Designing a minibinder against a CheW-like domain-containing protein

The target was a CheW-like domain-containing protein from Sedimenticola sp., and the sequence used may represent a single domain of it. The site was a stretch of strands and loops in which hydrophobic side chains lay among charged ones.

Target sequence: MTQANEIRAVLIPINSGLLLLPNASVAEIVGYLEPEGQVNSPDWLLGMVSWRGQEVPLVCFDSLIGKPPEKRGVRARIAICNAIGKNPPRPYIAMLAQSIPRLARVTEEVIEADPEPQELGEAVIEQVLVKGENAWIPDFDKVEPLVEMALSQTDG

Starting binder, 65 residues: QDLEGLSPEELRKELRRRQFQRIIKAFSKQGKGEEFQVTEEDKPKEGETDEETMARLFGPNWKNQ

Predicted structure:
Amino acid sequence: MTQANEIRAVLIPINSGLLLLPNASVAEIVGYLEPEGQVNSPDWLLGMVSWRGQEVPLVCFDSLIGKPPEKRGVRARIAICNAIGKNPPRPYIAMLAQSIPRLARVTEEVIEADPEPQELGEAVIEQVLVKGENAWIPDFDKVEPLVEMALSQTDG
Amino acid sequence: QDLEGLSPEELRKELRRRQFQRIIKAFSKQGKGEEFQVTEEDKPKEGETDEETMARLFGPNWKNQ
Repeated sequence: MTQANEIRAVLIPINSGLLLLPNASVAEIVGYLEPEGQVNSPDWLLGMVSWRGQEVPLVCFDSLIGKPPEKRGVRARIAICNAIGKNPPRPYIAMLAQSIPRLARVTEEVIEADPEPQELGEAVIEQVLVKGENAWIPDFDKVEPLVEMALSQTDG
Repeated sequence: QDLEGLSPEELRKELRRRQFQRIIKAFSKQGKGEEFQVTEEDKPKEGETDEETMARLFGPNWKNQ
């Protein structure tokens, strides 16, 4: 049973398209913070960033879903997202934004049929077209354990 | 399931409605199965620009350092 005629969300630009997140999933958006790299980490885990006195893992979602890595530009941002797991070991996960995020009001009129579904693996719940732009909804239930597994394997 | 009785315009509208419902369902799953809702905090306040809304929701540095 749905209770909304609209979705109010933030669009987070990445190299391969957009992340579509409900506003409540994002705690803060900040300028790029250089992560402290981790030895033996996968390419999609850029490292830990310090935010509000906490160490937050920074994820490059393009790399996580097997898309080409991108060169970070001067407009890069970091979206600090709330972890959704029950009793998560880390309350936040950060997502790299390639440019400035923006608000979106998504209604039935602004979405389009998906002409070419992509196979993006387990880290994506849904892929949609919003005003002609490809948007992914990340699956935090999958991303969070992947981050924790990767961190357990570092020396950092 | 009754898509076969729809005109092309009706079909397009129904497919958009179903896609919208799938997005709502996906957001509910991220909320641990609770129904997704747009809160009053999500809505722009009267006279608020998009930039002001972004700063209110996501902090003053969302666009700049």

The binder met the site with two helices and the loops following each. A script chose the substitutions, and each step tested one on the baseline, the best design up to then. All structures and outcomes came from comparing computer predictions, and none was measured.

The first step was W62M, in the binder's tail. W62 had rested against target I29 and I100, with backbone hydrogen bonds to I29 and R77. The calculation disfavored the substitution, and the variant could not be placed on the target with confidence. The broad indole ring may have steadied the tail in a way that flexible methionine could not. W62 stayed.

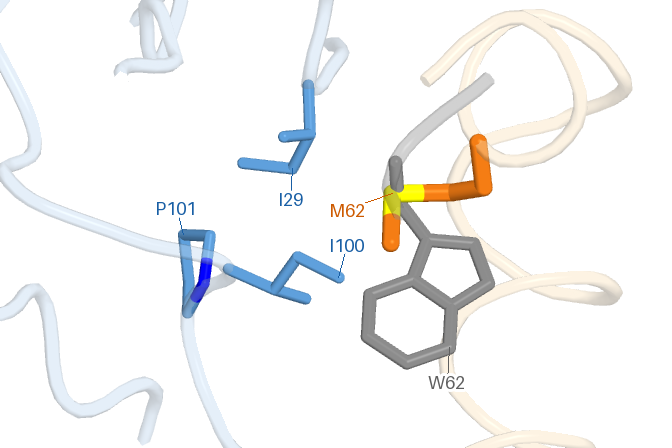
W62M beside target I29, I100 and P101, with the old side chain gray, the new one orange and target residues blue, as in all close-ups. Only one of the repeated predictions is pictured each time, with dashes for its possible hydrogen bonds; the text counts only contacts that most of the models share.

Next came I23A in the first helix, where the isoleucine had lain against target I7, I111, V128 and I137. The modelled interface improved, and I23A entered the baseline. Alanine only grazed target I7, I111 and I137, but binder R16 gained a hydrogen bond to the target E109 backbone, and both R16 and Q19 reached target E112. Removing bulk probably let the helix settle differently, so even a hydrophobic residue in hydrophobic surroundings may have been too large.

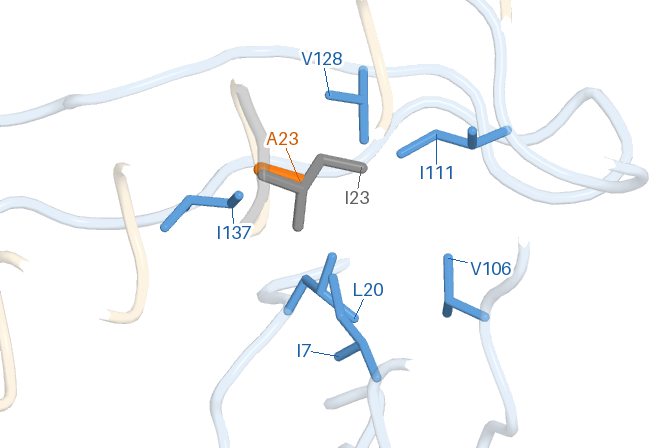
I23A among target I7, L20, V106, I111, V128 and I137.

F36Y added a hydroxyl to a ring in the loop between the helices, where the phenylalanine had touched target I7. It was strongly favored by the calculation and was carried forward. Tyrosine kept the I7 contact, reached target A4 and formed a hydrogen bond to the backbone of target R8. The likely advantage was that one side chain could now both cover a hydrophobic surface and pair with a polar group on the strand.

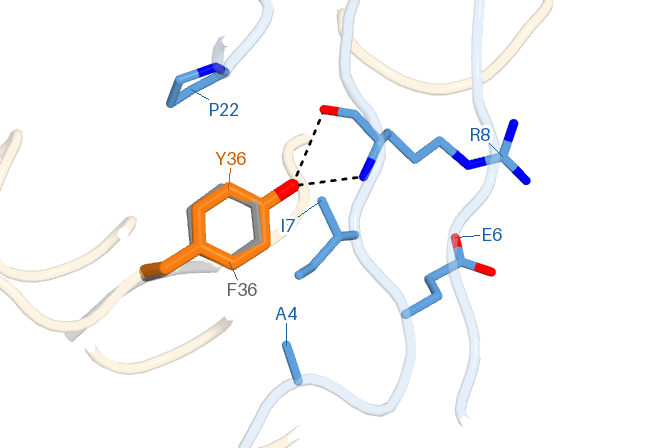
F36Y with target A4, E6, I7, R8 and P22.

F20I altered a first-helix residue that had spread across target N5, E6, I7, T107, E108 and I111. The modelled interface deteriorated sharply, leaving no dependable binding arrangement, and the baseline kept F20. Isoleucine is also hydrophobic, but its shorter, branched shape probably could not bridge these two target segments as the flat ring had.

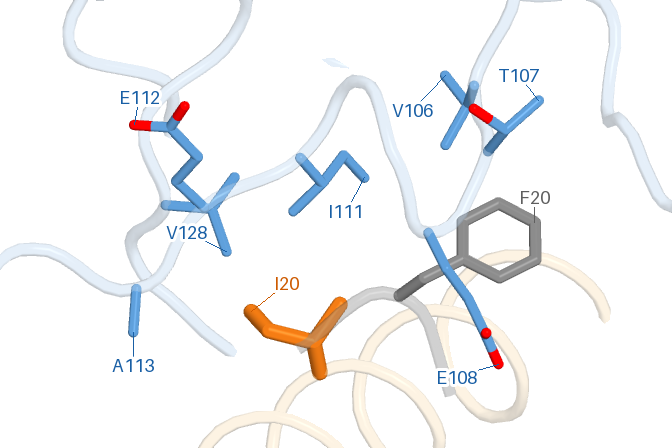
F20I near target V106, T107, E108, I111, E112, A113 and V128.

Y36W returned to the loop, replacing the tyrosine that touched target A4 and I7 and bonded to the R8 backbone. This was disfavored, so Y36 remained. Tryptophan leaned on target P22 instead, and the bond to R8 disappeared. Binder F27 also lost target A9, and binder D42 lost a hydrogen bond to target N23. Aromatic character alone seemed insufficient without a suitably placed hydroxyl.

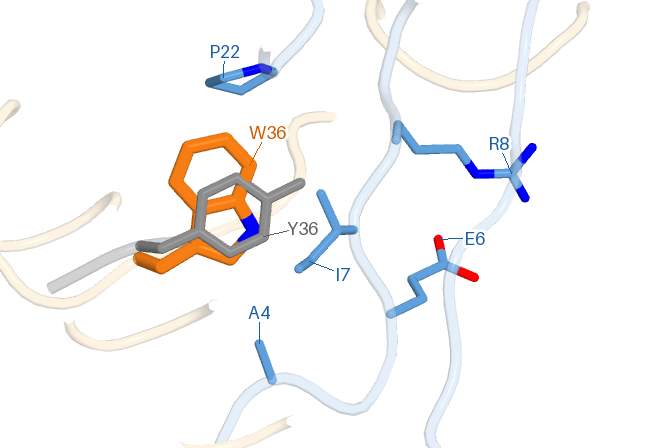
Y36W alongside target A4, E6, I7, R8 and P22.

In the second helix, T53L replaced a threonine that sat against target L103. The modelled interface deteriorated, and the substitution was dropped. Leucine still touched L103, while binder L57 lost target N23 and binder K29 gained a salt bridge to target D139. The larger side chain may have nudged the helix, although these mixed changes did not clearly explain the result.

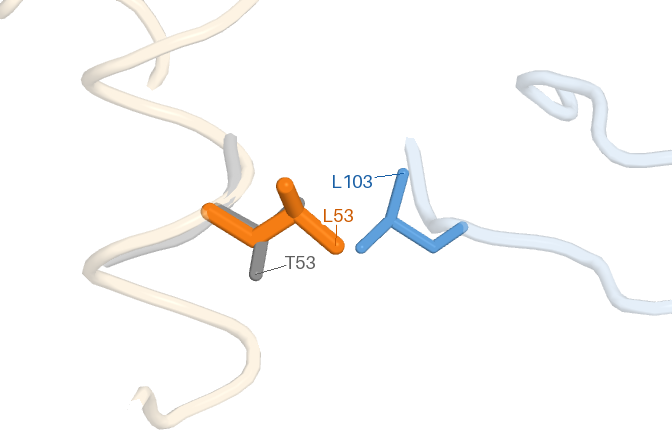
T53L next to target L103.

P44S changed a proline in the connecting loop that had only brushed target R8. The calculation strongly disfavored it, and P44 was retained. Serine made no lasting contact, and the surroundings rearranged. Binder V38 and D42 lost target R8, and D42 lost its bond to target N23. New contacts from binder V38 to target A4, E48 to target R8 and D50 to target R105 did not compensate. Proline's restricted backbone had probably held the loop in shape for its neighbors.

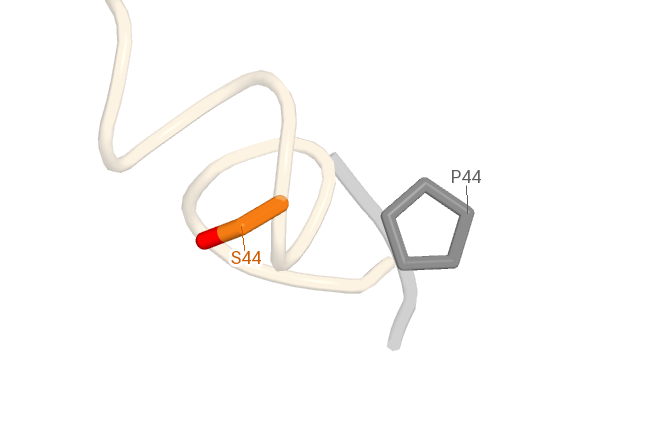
P44S with the earlier binder overlaid on the new pose, and no target residue near enough to be drawn.

A26K put a long, charged side chain into the first helix, where alanine had nestled against target I125 and I137. The modelled interface deteriorated badly, and A26 stayed. With no reliable pose, the lysine's contacts could not be read. It plausibly crowded the isoleucines or brought a charge into a space suited to a methyl group.

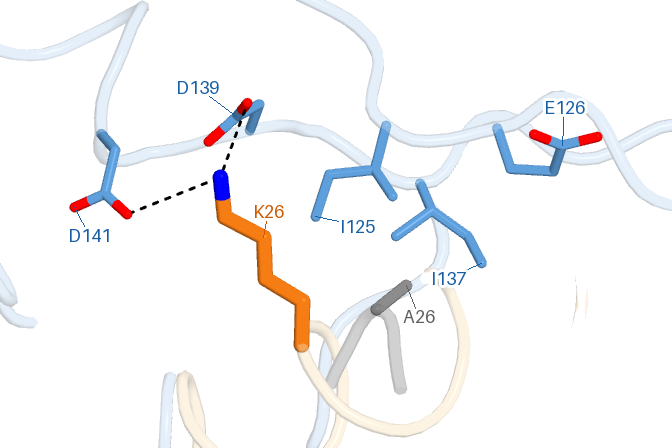
A26K near target I125, E126, I137, D139 and D141.

Further along that helix, Q30F replaced a glutamine that touched target P22 and hydrogen-bonded to the target P138 backbone. The calculation favored the substitution, which joined I23A and F36Y in the baseline. The ring lay against target L21, P22, S25, I84 and F140, and neighboring binder K29 formed salt bridges with target D139 and D141. Filling this largely hydrophobic patch, along with the new charge pairing, apparently outweighed the lost hydrogen bond.

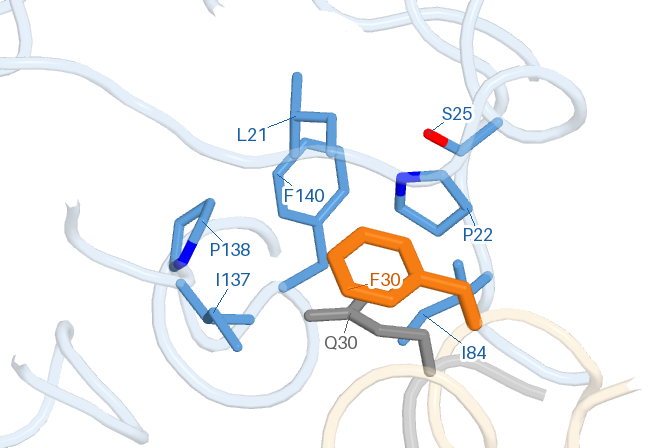
Q30F among target L21, P22, S25, I84, I137, P138 and F140.

E35K reversed the charge of a loop residue that had hydrogen-bonded to target Q3. The modelled interface was essentially unchanged in quality, so the baseline kept E35. Lysine barely reached Q3, suggesting that this bond near the target's N-terminus contributed little.

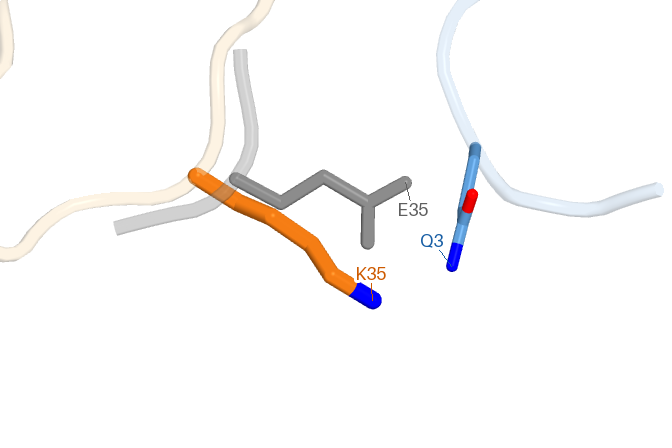
E35K beside target Q3.

Y36V tried a small hydrophobic residue in place of the tyrosine, which in this baseline touched target I7 and bonded to the R8 backbone. It was heavily disfavored and was not kept. Valine only skimmed target P22. Binder Q37 lost its hydrogen bond to the target T2 backbone, and binder L57 lost target N23. Valine presumably lacked the reach to cover I7, and it had no hydroxyl to offer R8.

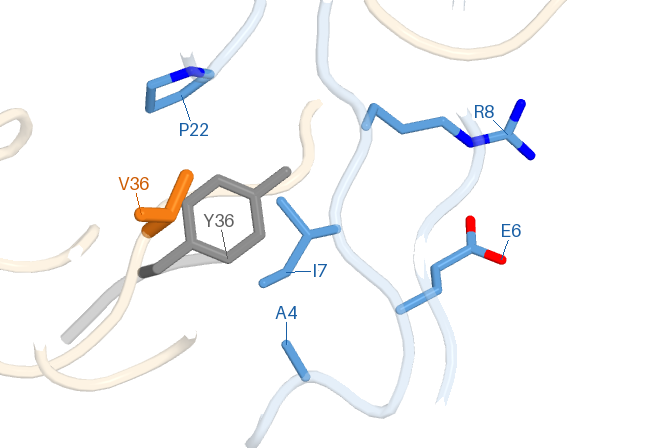
Y36V with target A4, E6, I7, R8 and P22.

Y36E exchanged the same tyrosine, with its I7 contact and R8 backbone bond, for an acid. The modelled interface deteriorated markedly, and Y36 again remained. Glutamate found no steady partner, and the bond from binder Q37 to target T2 was lost. Having a target arginine nearby did not help, probably because the position faced that residue's backbone and the hydrophobic I7.

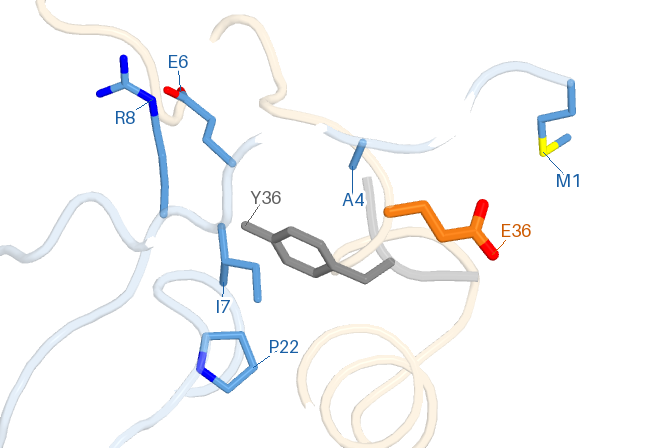
Y36E near target M1, A4, E6, I7, R8 and P22.

Y36D placed the shorter acid where tyrosine had engaged target I7 and R8. The calculation strongly disfavored this too, leaving the baseline as it was. Aspartate held no persistent contact, and binder Q37, V38 and D42 lost target T2, E6 and R8, respectively, although the backbone of binder N64 gained a bond to target R77. Tyrosine thus appeared to anchor the surrounding loop as well as making contacts of its own.

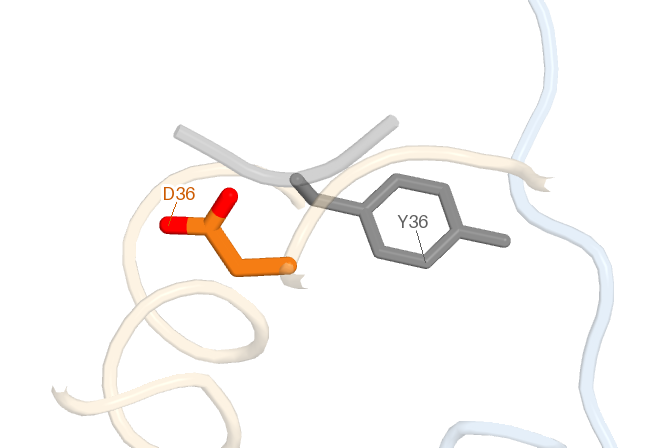
Y36D with the earlier binder overlaid on the new pose, and no target residue within drawing range.

Back in the first helix, Q19I replaced a glutamine that lay along target I111, E112, A113 and V128 and hydrogen-bonded to target E126. The calculation was about neutral on this substitution, and Q19 stayed. Isoleucine touched the same surface but gave up the hydrogen bond. Its more hydrophobic side chain may have roughly offset that loss.

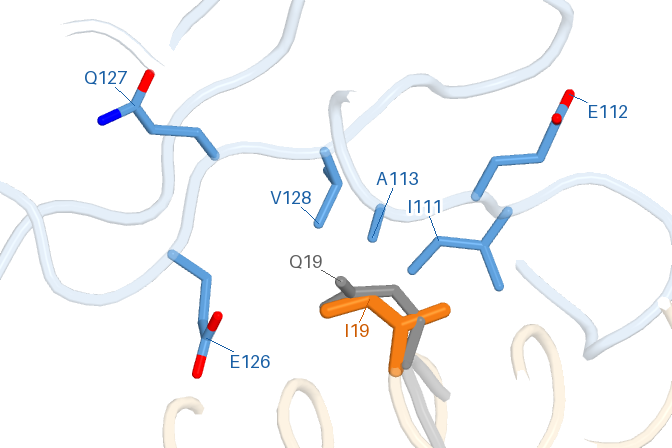
Q19I against target I111, E112, A113, E126, Q127 and V128.

D42L removed an acidic loop residue that had rested against target R8. The modelled interface deteriorated severely, with no trustworthy placement of the binder, and D42 was kept. Aspartate's negative charge probably suited the neighboring arginine, or helped shape the loop, in a way leucine could not reproduce.

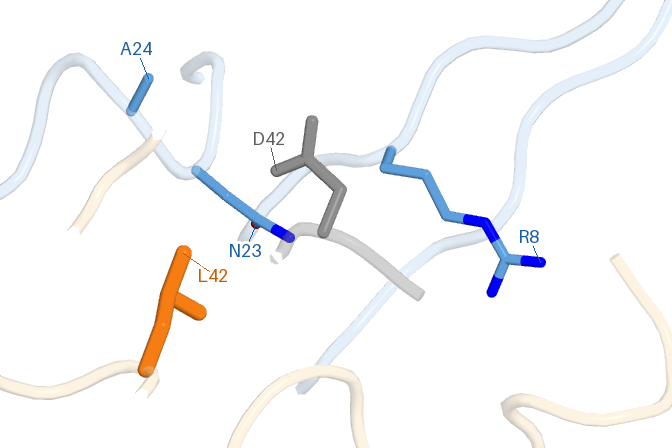
D42L overlaid on the baseline pose, with target R8, N23 and A24.

M54W enlarged a second-helix residue that had fitted against target P101, R102 and L103. It was strongly disfavored by the calculation, so M54 remained. The prediction did not settle on a credible complex. Methionine can bend to follow a surface, whereas the rigid indole may have been too bulky to let the helix lie against this one.

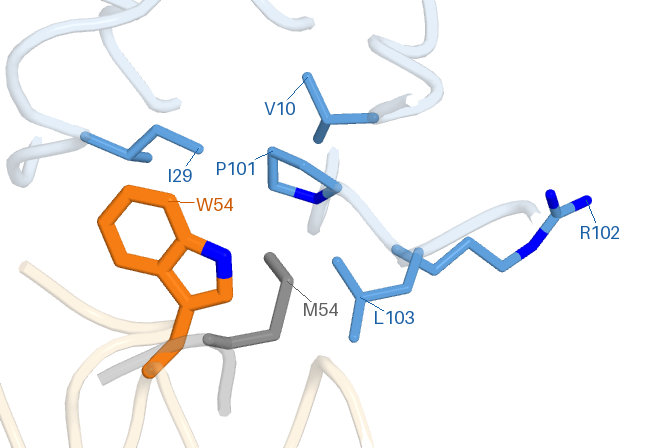
M54W overlaid on the baseline pose, with target V10, I29, P101, R102 and L103.

V38Y introduced a ring into the connecting loop, where valine had touched target E6 and R8. The modelled interface deteriorated greatly, and the substitution was discarded. The new tyrosine lay on target I7 and R8, while binder Y36 shifted to target A24, losing both I7 and its R8 backbone bond. Binder Q37 also lost its bond to target T2. The added ring seemed to compete with Y36 for the same surface.

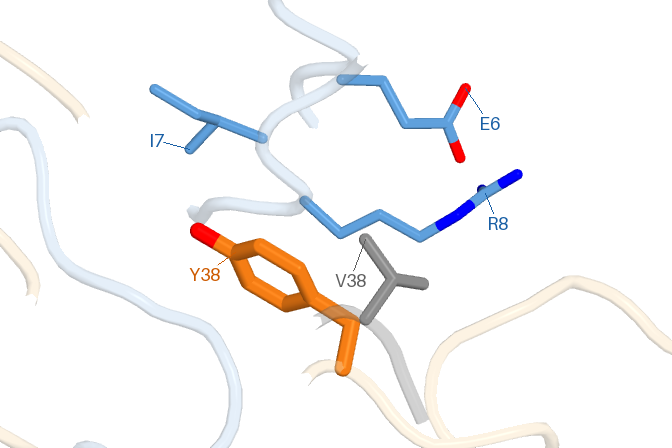
V38Y beside target E6, I7 and R8.

The best design overall carried I23A, F36Y and Q30F. The calculation strongly favored it over the starting binder and modelled its interface with confidence, although actual binding remained untested.

Final sequence: QDLEGLSPEELRKELRRRQFQRAIKAFSKFGKGEEYQVTEEDKPKEGETDEETMARLFGPNWKNQ

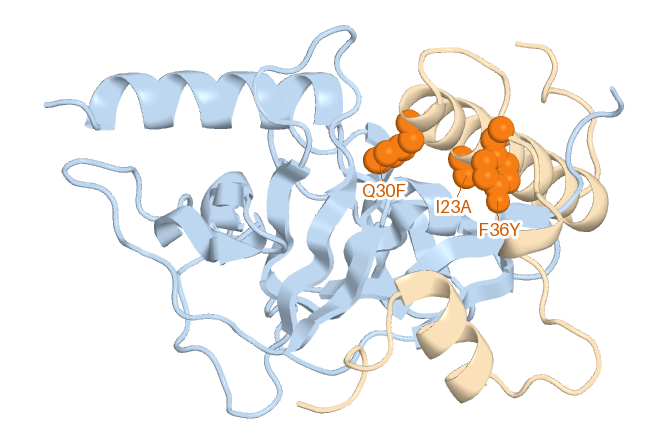
The whole final complex, with the target pale blue, the binder pale orange and the side chains that differ from the start as orange spheres.

Taken together, the predictions favored a first helix with aromatic rings at binder positions 20 and 30, the former spanning target I7 and I111 and the latter covering the patch around target L21, P22, I84 and F140. Between them they favored small side chains, with alanine at 23 and 26. Binder F27 and F58 also made broad contacts, but neither was varied. In the connecting loop, the preferred residue at 36 was tyrosine, covering target I7 and bonding to the R8 backbone, supported by compact V38, acidic D42 and rigid P44. Further along, the calculation preferred T53 and flexible M54 against target L103, and W62 against target I29 and I100.

Positions 19 and 35 tolerated the substitutions tried. The changes to avoid, by these predictions, were added bulk at 26, 38, 53 or 54, loss of the ring at 20 or 62, leucine at 42, serine at 44, and any of the tested alternatives to tyrosine at 36.